Side-chain replacements in a nanobody against a phage head closure protein

The site on this head closure protein, from Massilia, poses a mixed chemical problem. Its strands display leucine, valine and phenylalanine alongside arginines and acidic residues, so a binder has to cover greasy surface while leaving nearby charges with water or a partner.

Target sequence, possibly one domain of the protein: MMDEKVTFQTPSAGKDSAGQVVGGWTSLDPVWADARFPTGAEVVRGGLTVATKRASFRVRARADVDTTMRLLHNGEAYDIQAVLPDSKDRRFMFVVCESAK

Starting nanobody: QVKLEESGGGLVQAGRSLRLSCAASEHTDSVDYMGWFRQAPGKERESVAVINWSGSWTSYADSVKGRFTISRDNAKKTLYLQMNSLKPEDTAVYYCAAIIFSDGFSISWGQGTQVTVSS

The two are predicted to dock like this:
């Protein structure tokens, strides 16, 4: 059910060579999403530390969201890791996110 | 749970090629997407390439388009990343991931394989 409000944000002046946002963030209009959070613990493998919160946000499909952007949900910022079609209903897409903290 | 193991990393000179492999230890029939991600020291992890279960849809980061090719071999349960024309900025730990949406949301990660591109 699409009952969560989210706001996509784009870097106002892009990112530098280290990946840091220059000039802050510009918000797009808020949209409704179906938010999903992983069930069960993630396993640390090969030195990868899994201390961050992950989420998937299913939204109506749109072309202006990419992995340079972030998503705000309930005051928490998420880095966008992937933008993937919903293969069962192409009117929608999944925005795969990881907490920015 | 899908268990993933990466291989094929190493030290290479700029302009050369590497092929990464990711072996799945179990059936991946429930997996909706598989992909390669990378993380350089001091940087955020970024998506490199993603492929759907059938191989009919792929997506690439702009920085690797035309140089990298993602593919899968269903008979071997293996995901590949062919990396051509390597640049020093491709230096990172490369991770394989399996993404499931059909039964809630989950991501499984491999241990990572180091790729180092020297000038």
């Amino acid at each position: 059910m699409m009952d969560e409000k989210v706001t996509f944000q784009t870097p106002s002046a892009g990112k530098d060579s280290a990946g840091q946002v220059v000039g802050g963030w510009t918000s797009l209009d808020p949209v409704w999403a179906d938010a999903r959070f992983p069930t069960g613990a993630e396993v640390v493998r090969g030195g990868l530390t899994v201390a961050t919160k992950r989420a998937s946000f299913r939204v109506r499909a749109r072309a202006d969201v990419d992995t340079t952007m972030r998503l705000l949900h309930n005051g928490e910022a998420y880095d966008i890791q992937a933008v993937l079609p919903d293969s069962k209903d192409r009117r929608f897409m999944f925005v795969v996110c990881e907490s920015a903290k | 749970q899908v268990k993933l193991e990466e291989s094929g990393g190493g030290l290479v000179q700029a302009g050369r090629s590497l092929r990464l492999s990711c072996a799945a230890s179990e059936h991946t029939d429930s997996v909706d997407y598989m992909g390669w991600f990378r993380q350089a020291p001091g940087k955020e992890r970024e998506s490199v390439a993603v492929i759907n279960w059938s191989g009919s849809w792929t997506s690439y980061a702009d920085s690797v388009k035309g140089r990298f090719t993602i593919s899968r071999d269903n008979a071997k349960k293996t995901l590949y990343l062919q990396m051509n024309s390597l640049k020093p900025e491709d230096t990172a730990v490369y991770y394989c991931a399996a993404i499931i949406f059909s039964d809630g949301f989950s991501i499984s990660w491999g241990q990572g394989t180091q790729v180092t591109v020297s000038s």

Residues are numbered sequentially along each chain, not by an antibody scheme. All structures and effects on binding here were computed, with each effect judged from a predicted interface and none measured.

In the starting model, the nanobody met the target with all three CDR loops and part of its framework. Each mutant was made from, and compared with, the best design so far.

Mutant 1. The replacement F105->V shrank a CDR3 residue that lay against target R36, P38, R54, A55, S56 and V96. It was worth a look, because it was predicted to impair binding. The binder moved, and valine touched target S56, F94 and V96, with a backbone hydrogen bond to S56. A new salt bridge from binder D103 to target R36 did not compensate, probably because valine could not cover the surface the ring had spanned.

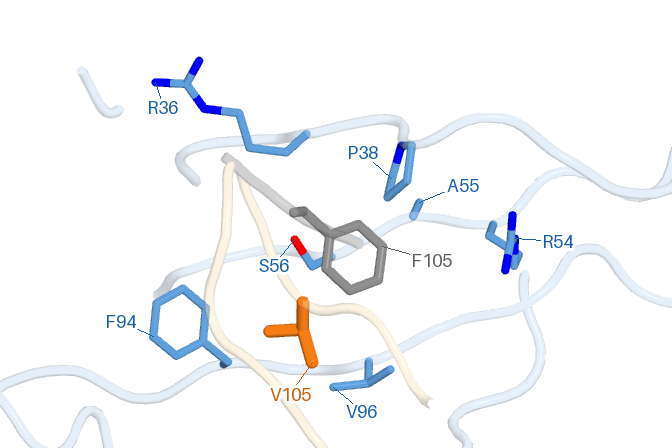
F105->V among target R36, P38, R54, S56, F94 and V96, with the old side chain gray, the new one orange and target residues blue. These views use one predicted model apiece and draw its polar contacts as dashes; a bond that most other predictions lack is treated as absent in the text.

Mutant 2. F101->L and F105->M replaced two CDR3 rings, the first resting on target L84, F94 and V96, the second on the patch around target P38 and R54. What was modeled in this case was the pair, and it appeared to impair binding severely. No reliable binding arrangement emerged. Both new residues were hydrophobic, which suggested that greasiness alone was insufficient, but their effects could not be separated.

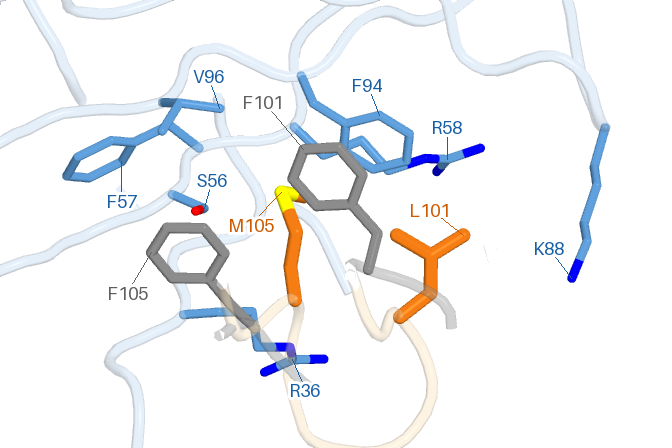
F101->L and F105->M near target R36, S56, F94 and V96.

Mutant 3. Y33->K changed a CDR1 tyrosine that leaned on target L84 and hydrogen-bonded to the backbone of target P85. In our computational screen, it was predicted to weaken binding greatly. The binder could not be placed with confidence. A flexible, charged lysine was probably a poor substitute for a ring that covered a leucine and positioned a hydroxyl.

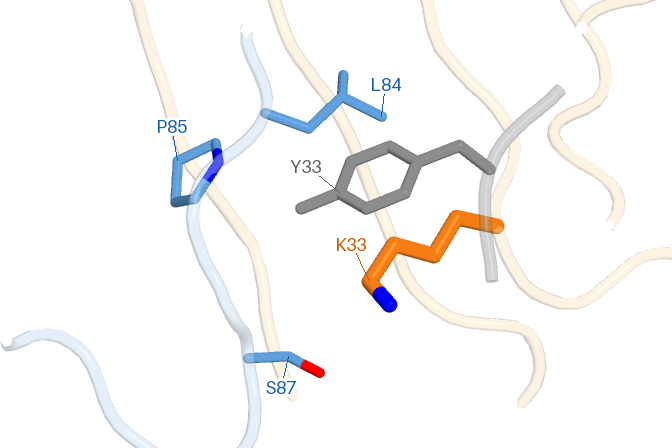
Y33->K beside target L84, P85 and S87.

Mutant 4. Y33->I removed the same contact-making ring from target L84 and P85, while S102->Y enlarged a CDR3 serine that only grazed target K88. The pair merited a look, because it reduced predicted binding. Isoleucine still touched L84 but lost the hydrogen bond to P85. The new tyrosine lay against target D86, K88 and F94, hydrogen-bonding to D86 and the backbone of S87. The loss at binder position 33 may have outweighed these gains, although neither replacement was tested alone.

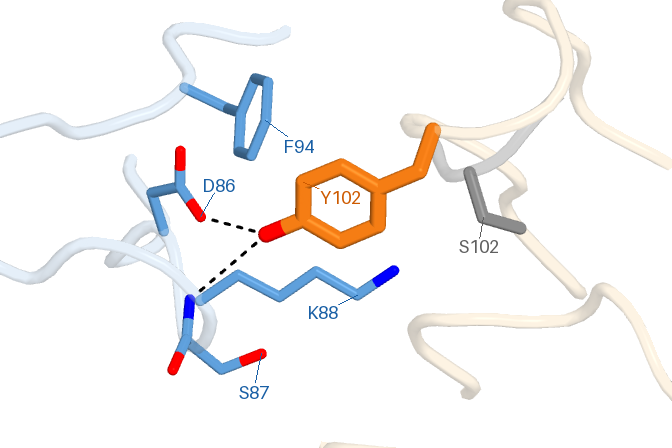
S102->Y with target D86, S87, K88 and F94.

Mutant 5. Y33->D put a short acid in place of the tyrosine at target L84 and P85. Modeled on its own, it appeared to impair binding sharply, and no dependable complex was obtained. With either charge now predicted to do poorly here, the likely problem was trading a ring for a charged group beside nonpolar surface.

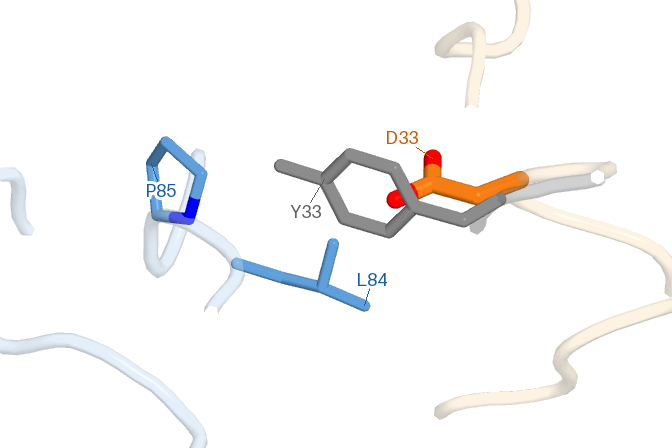
Y33->D near target L84 and P85, with the mutant laid onto the earlier design's pose.

Mutant 6. I107->L altered a CDR3 residue that just brushed target R54. In the screen, it was predicted to strengthen binding, and this mutant became the best design so far. Leucine settled against target R54 and E98, and its backbone hydrogen-bonded to R54. Binder W109 gained a hydrogen bond to E98, and binder R45 no longer sat close to the like-charged R54. Moving the branch one carbon away from the backbone may have let this stretch sit closer to the target.

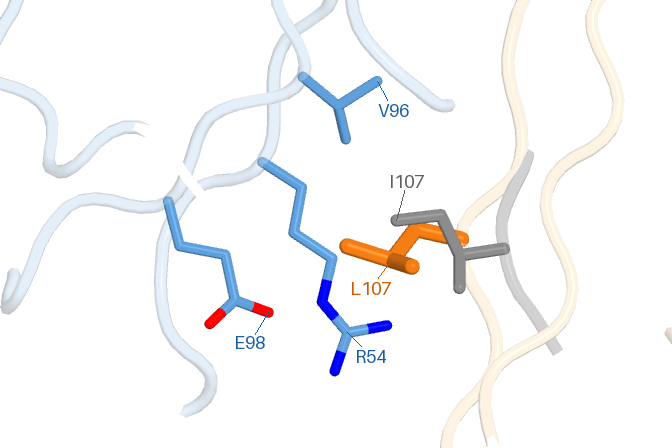
I107->L beside target R54, V96 and E98.

Mutant 7. F101->N and F105->D, made with L107 in place, put polar residues where rings had covered target L84, F94 and V96 and the patch around P38 and R54. They deserved a look, because together they greatly impaired predicted binding. The binder was displaced: asparagine found no lasting contact, aspartate only skimmed target P38, and binder L107 no longer rested on R54. Aspartate might have seemed a match for the target's arginines, but the rings' nonpolar coverage probably mattered more.

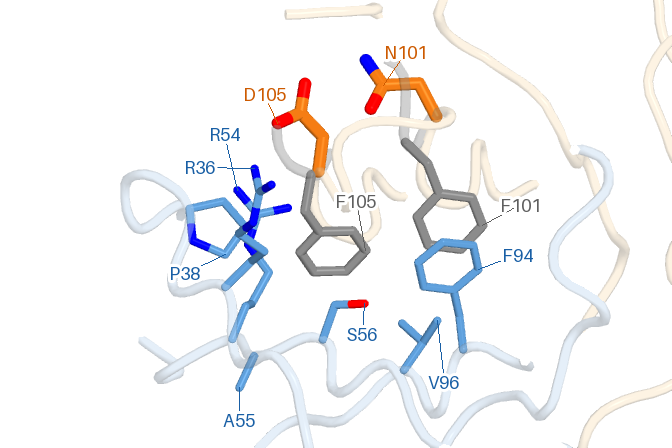
F101->N and F105->D among target R36, P38, R54, F94 and V96.

Mutant 8. Y33->K again replaced the tyrosine at target L84 and P85, now in the L107 design. In this model it appeared to weaken binding severely, and the binder's placement was again uncertain. The CDR3 change evidently had not made the CDR1 tyrosine dispensable.

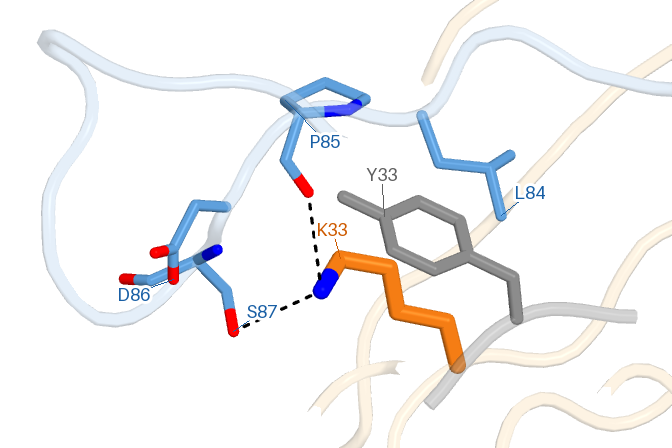
Y33->K with target L84, P85, D86 and S87.

Mutant 9. F101->L trimmed the ring on target L84, F94 and V96, while G104->P replaced a CDR3 glycine that had no persistent contact. Our screen predicted stronger binding, and both replacements were carried forward. Leucine kept only the contact with F94, and proline reached target T39. Proline restricts the backbone and may have steadied the loop next to binder F105, but credit could not be divided. Leucine's acceptability here did point to F105->M as the likelier trouble in mutant 2.

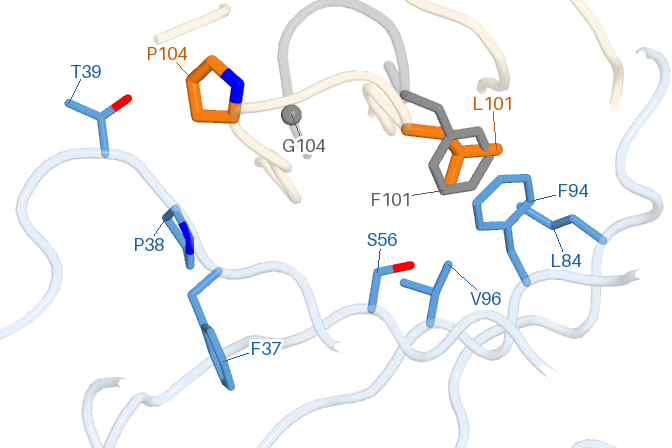
F101->L and G104->P near target P38, T39, L84, F94 and V96.

Mutant 10. Y33->E put an acid at the contact with target L84 and P85, and P104->L replaced the proline touching target T39. The combination was worth examining, because predicted binding fell steeply. The nanobody docked in another way, with glutamate forming salt bridges to target R45 and R54 and leucine touching target R58. These salt bridges probably reflected a poorer fallback arrangement after the original contacts were lost.

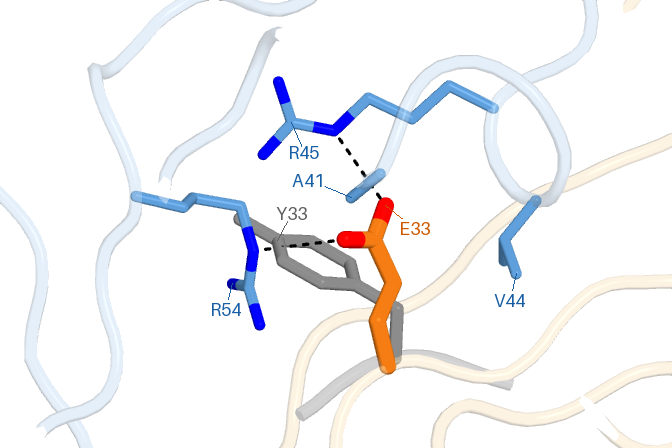
Y33->E with target A41, V44, R45 and R54, with the old binder laid onto the new pose.

Mutant 11. F105->W enlarged the ring that lay against target R36, F37, P38, R54, A55, S56 and V96. What was modeled here was a conservative replacement, and it appeared to impair binding greatly. Tryptophan kept nearly all those contacts and hydrogen-bonded to the backbone of R36, but it lost F37, and binder P104 left target T39. The contacts did not explain so large an effect. Taken with valine, the result suggested a site suited to phenylalanine's particular size and shape.

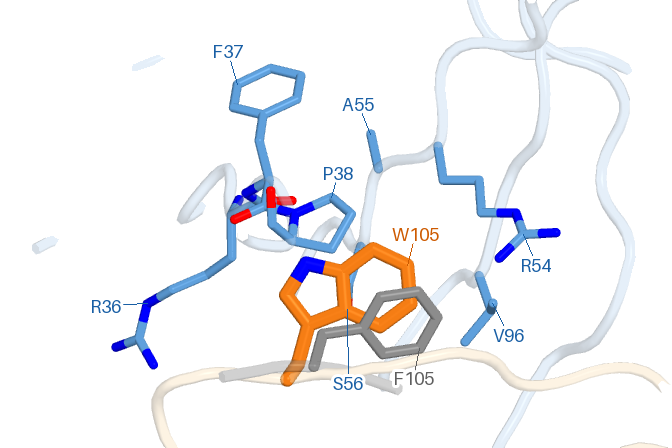
F105->W among target R36, F37, P38, R54, A55, S56 and V96.

Mutant 12. D103->S removed a CDR3 charge in marginal contact with target R36. In the computational screen, it was predicted to leave binding about the same, and D103 was retained. Serine touched R36 just as lightly, while binder E44 gained a hydrogen bond to target Q20. The aspartate's charge was probably contributing little.

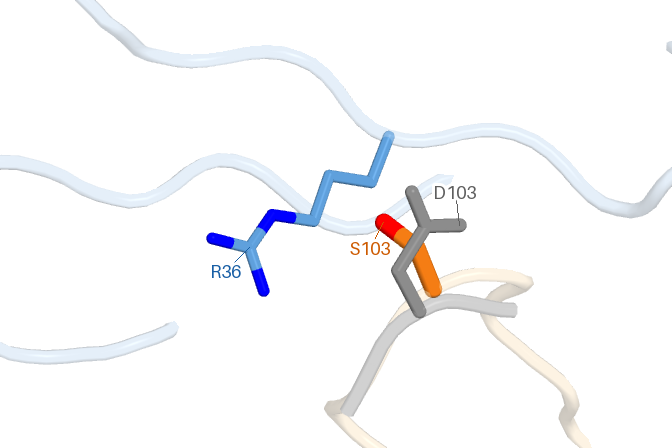
D103->S beside target R36.

Mutant 13. Y33->L replaced the tyrosine at target L84 and P85, and L107->R replaced the leucine against target R54. This pair warranted a look, because it was predicted to impair binding severely. No trustworthy complex resulted. Leucine could not supply tyrosine's hydroxyl, and arginine would have brought positive charge next to R54, so either might have been responsible.

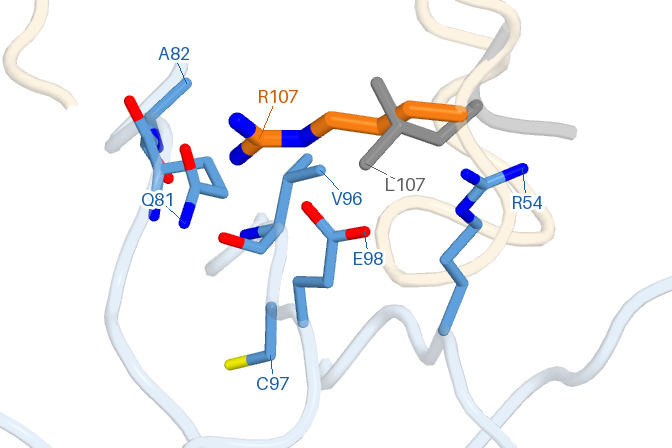
L107->R near target R54, Q81, V96 and E98, with the mutant laid onto the earlier design's pose.

Mutant 14. Y33->W enlarged the ring at target L84 and P85, while F105->I removed the ring between target R36 and V96. Modeled together, they appeared to weaken binding greatly, leaving the binder without a well-defined position. Both were hydrophobic, but probably at least one had the wrong shape for its site.

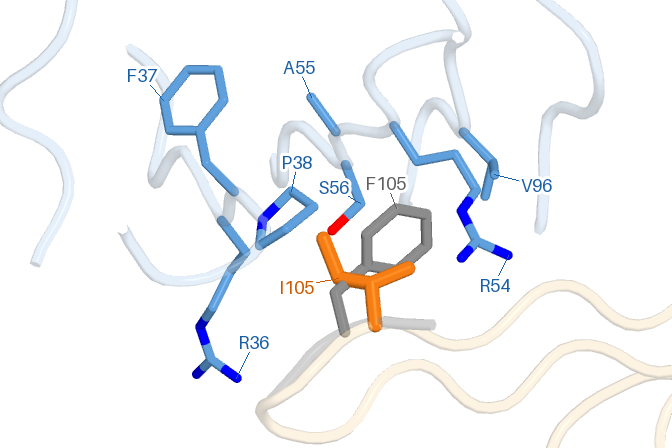
F105->I among target R36, F37, P38, R54 and V96.

Mutant 15. W57->V shrank a CDR2 tryptophan covering target L84 and P85, and L107->Q made the residue against target R54 polar. The screen predicted much weaker binding, with no reliable docking. Losing nonpolar contact at two separate places was a plausible cause, though the share of each was unknown.

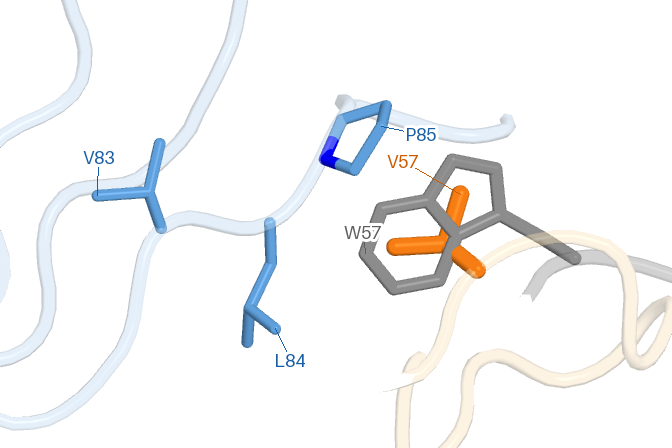
W57->V beside target V83, L84 and P85.

Mutant 16. W53->K and S54->D introduced charges at two CDR2 positions that had no consistent contact with the target. They were worth a look, because they improved predicted binding, and both were kept. Neither new residue made a lasting contact, so the interface offered no direct explanation. An effect on the shape of the CDR2 loop was possible but unproven.

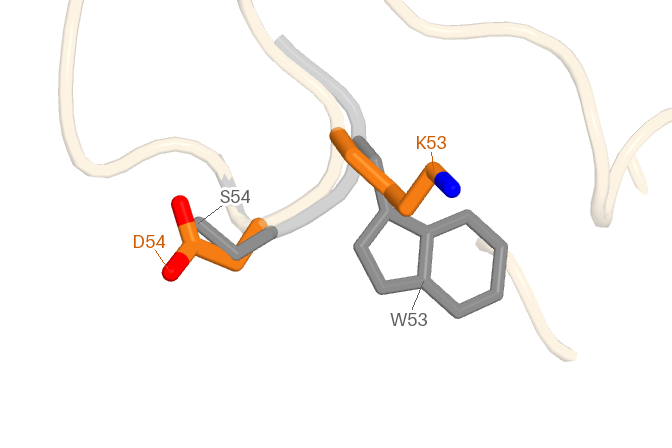
W53->K and S54->D, with no target residue close enough to be drawn.

Mutant 17. Y33->F removed the hydroxyl that bonded to the backbone of target P85, and F105->P removed the ring from the patch around target P38 and R54. What was modeled was the double replacement, and it appeared to impair binding severely. The binder's position could not be established. Proline would have both reduced coverage and constrained CDR3, so this mutant did not reveal the hydroxyl's own value.

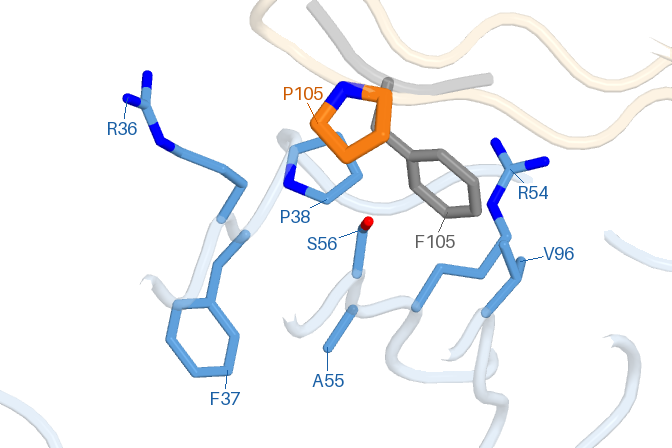
F105->P among target R36, F37, P38, R54 and V96.

Mutant 18. V50->F enlarged a CDR2 residue that by now only grazed target L84, and L101->V shortened the residue on target F94. In our computational screen, the pair was predicted to weaken binding. Phenylalanine reached target A82 and L84, and valine still touched F94. Some contacts appeared elsewhere, but binder I99 left target V96 and binder W109 lost its hydrogen bond to target E98. Those losses may have outweighed the gains, with neither replacement clearly to blame.

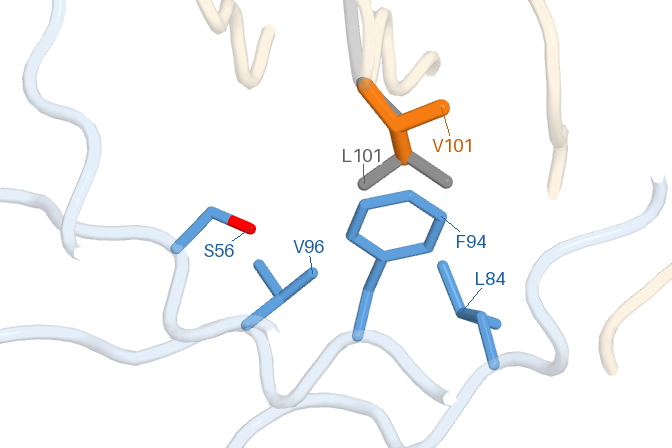
L101->V near target S56, L84, F94 and V96.

The best design overall was mutant 16, carrying W53->K, S54->D, F101->L, G104->P and I107->L. It was predicted to bind far better than the starting nanobody, and its interface was modeled with confidence.

Final sequence: QVKLEESGGGLVQAGRSLRLSCAASEHTDSVDYMGWFRQAPGKERESVAVINKDGSWTSYADSVKGRFTISRDNAKKTLYLQMNSLKPEDTAVYYCAAIILSDPFSLSWGQGTQVTVSS

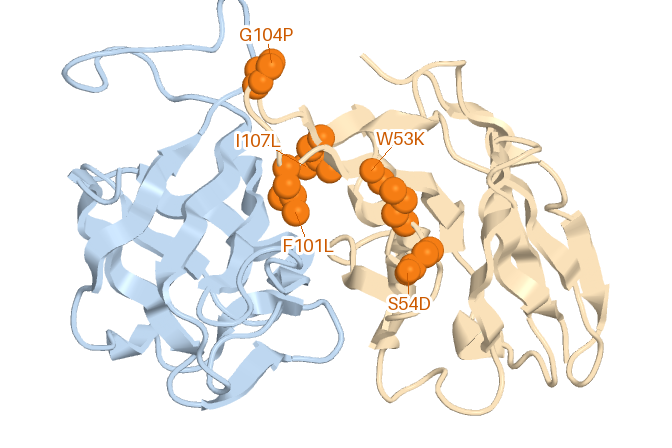
The final complex, with the target pale blue, the binder pale orange and side chains that differ from the start shown as orange spheres.

The predictions favored an interface built on two aromatic binder residues. F105 covered the patch formed by target R36, F37, P38, R54, A55, S56 and V96, where both a smaller and a larger side chain fared worse. Y33 rested on target L84 and hydrogen-bonded to the backbone of P85. No mutant that replaced it did as well, though only the charged lysine and aspartate were tested alone.

Around these, the models favored nonpolar support: binder W57 on target L84 and P85, I99 on L84 and V96, L101 on F94, and leucine rather than isoleucine at 107 against R54. Binder R45 and W109 gave target E98 polar partners. Proline at 104 and the charged pair at 53 and 54 were favored only in combination, and none of them held a steady contact in the final model, while position 103 accepted aspartate or serine. The predictions argued against placing charge at 33, resizing F105, making both 101 and 105 polar, or giving up well-fitted nonpolar contacts for extra hydrogen bonds and salt bridges.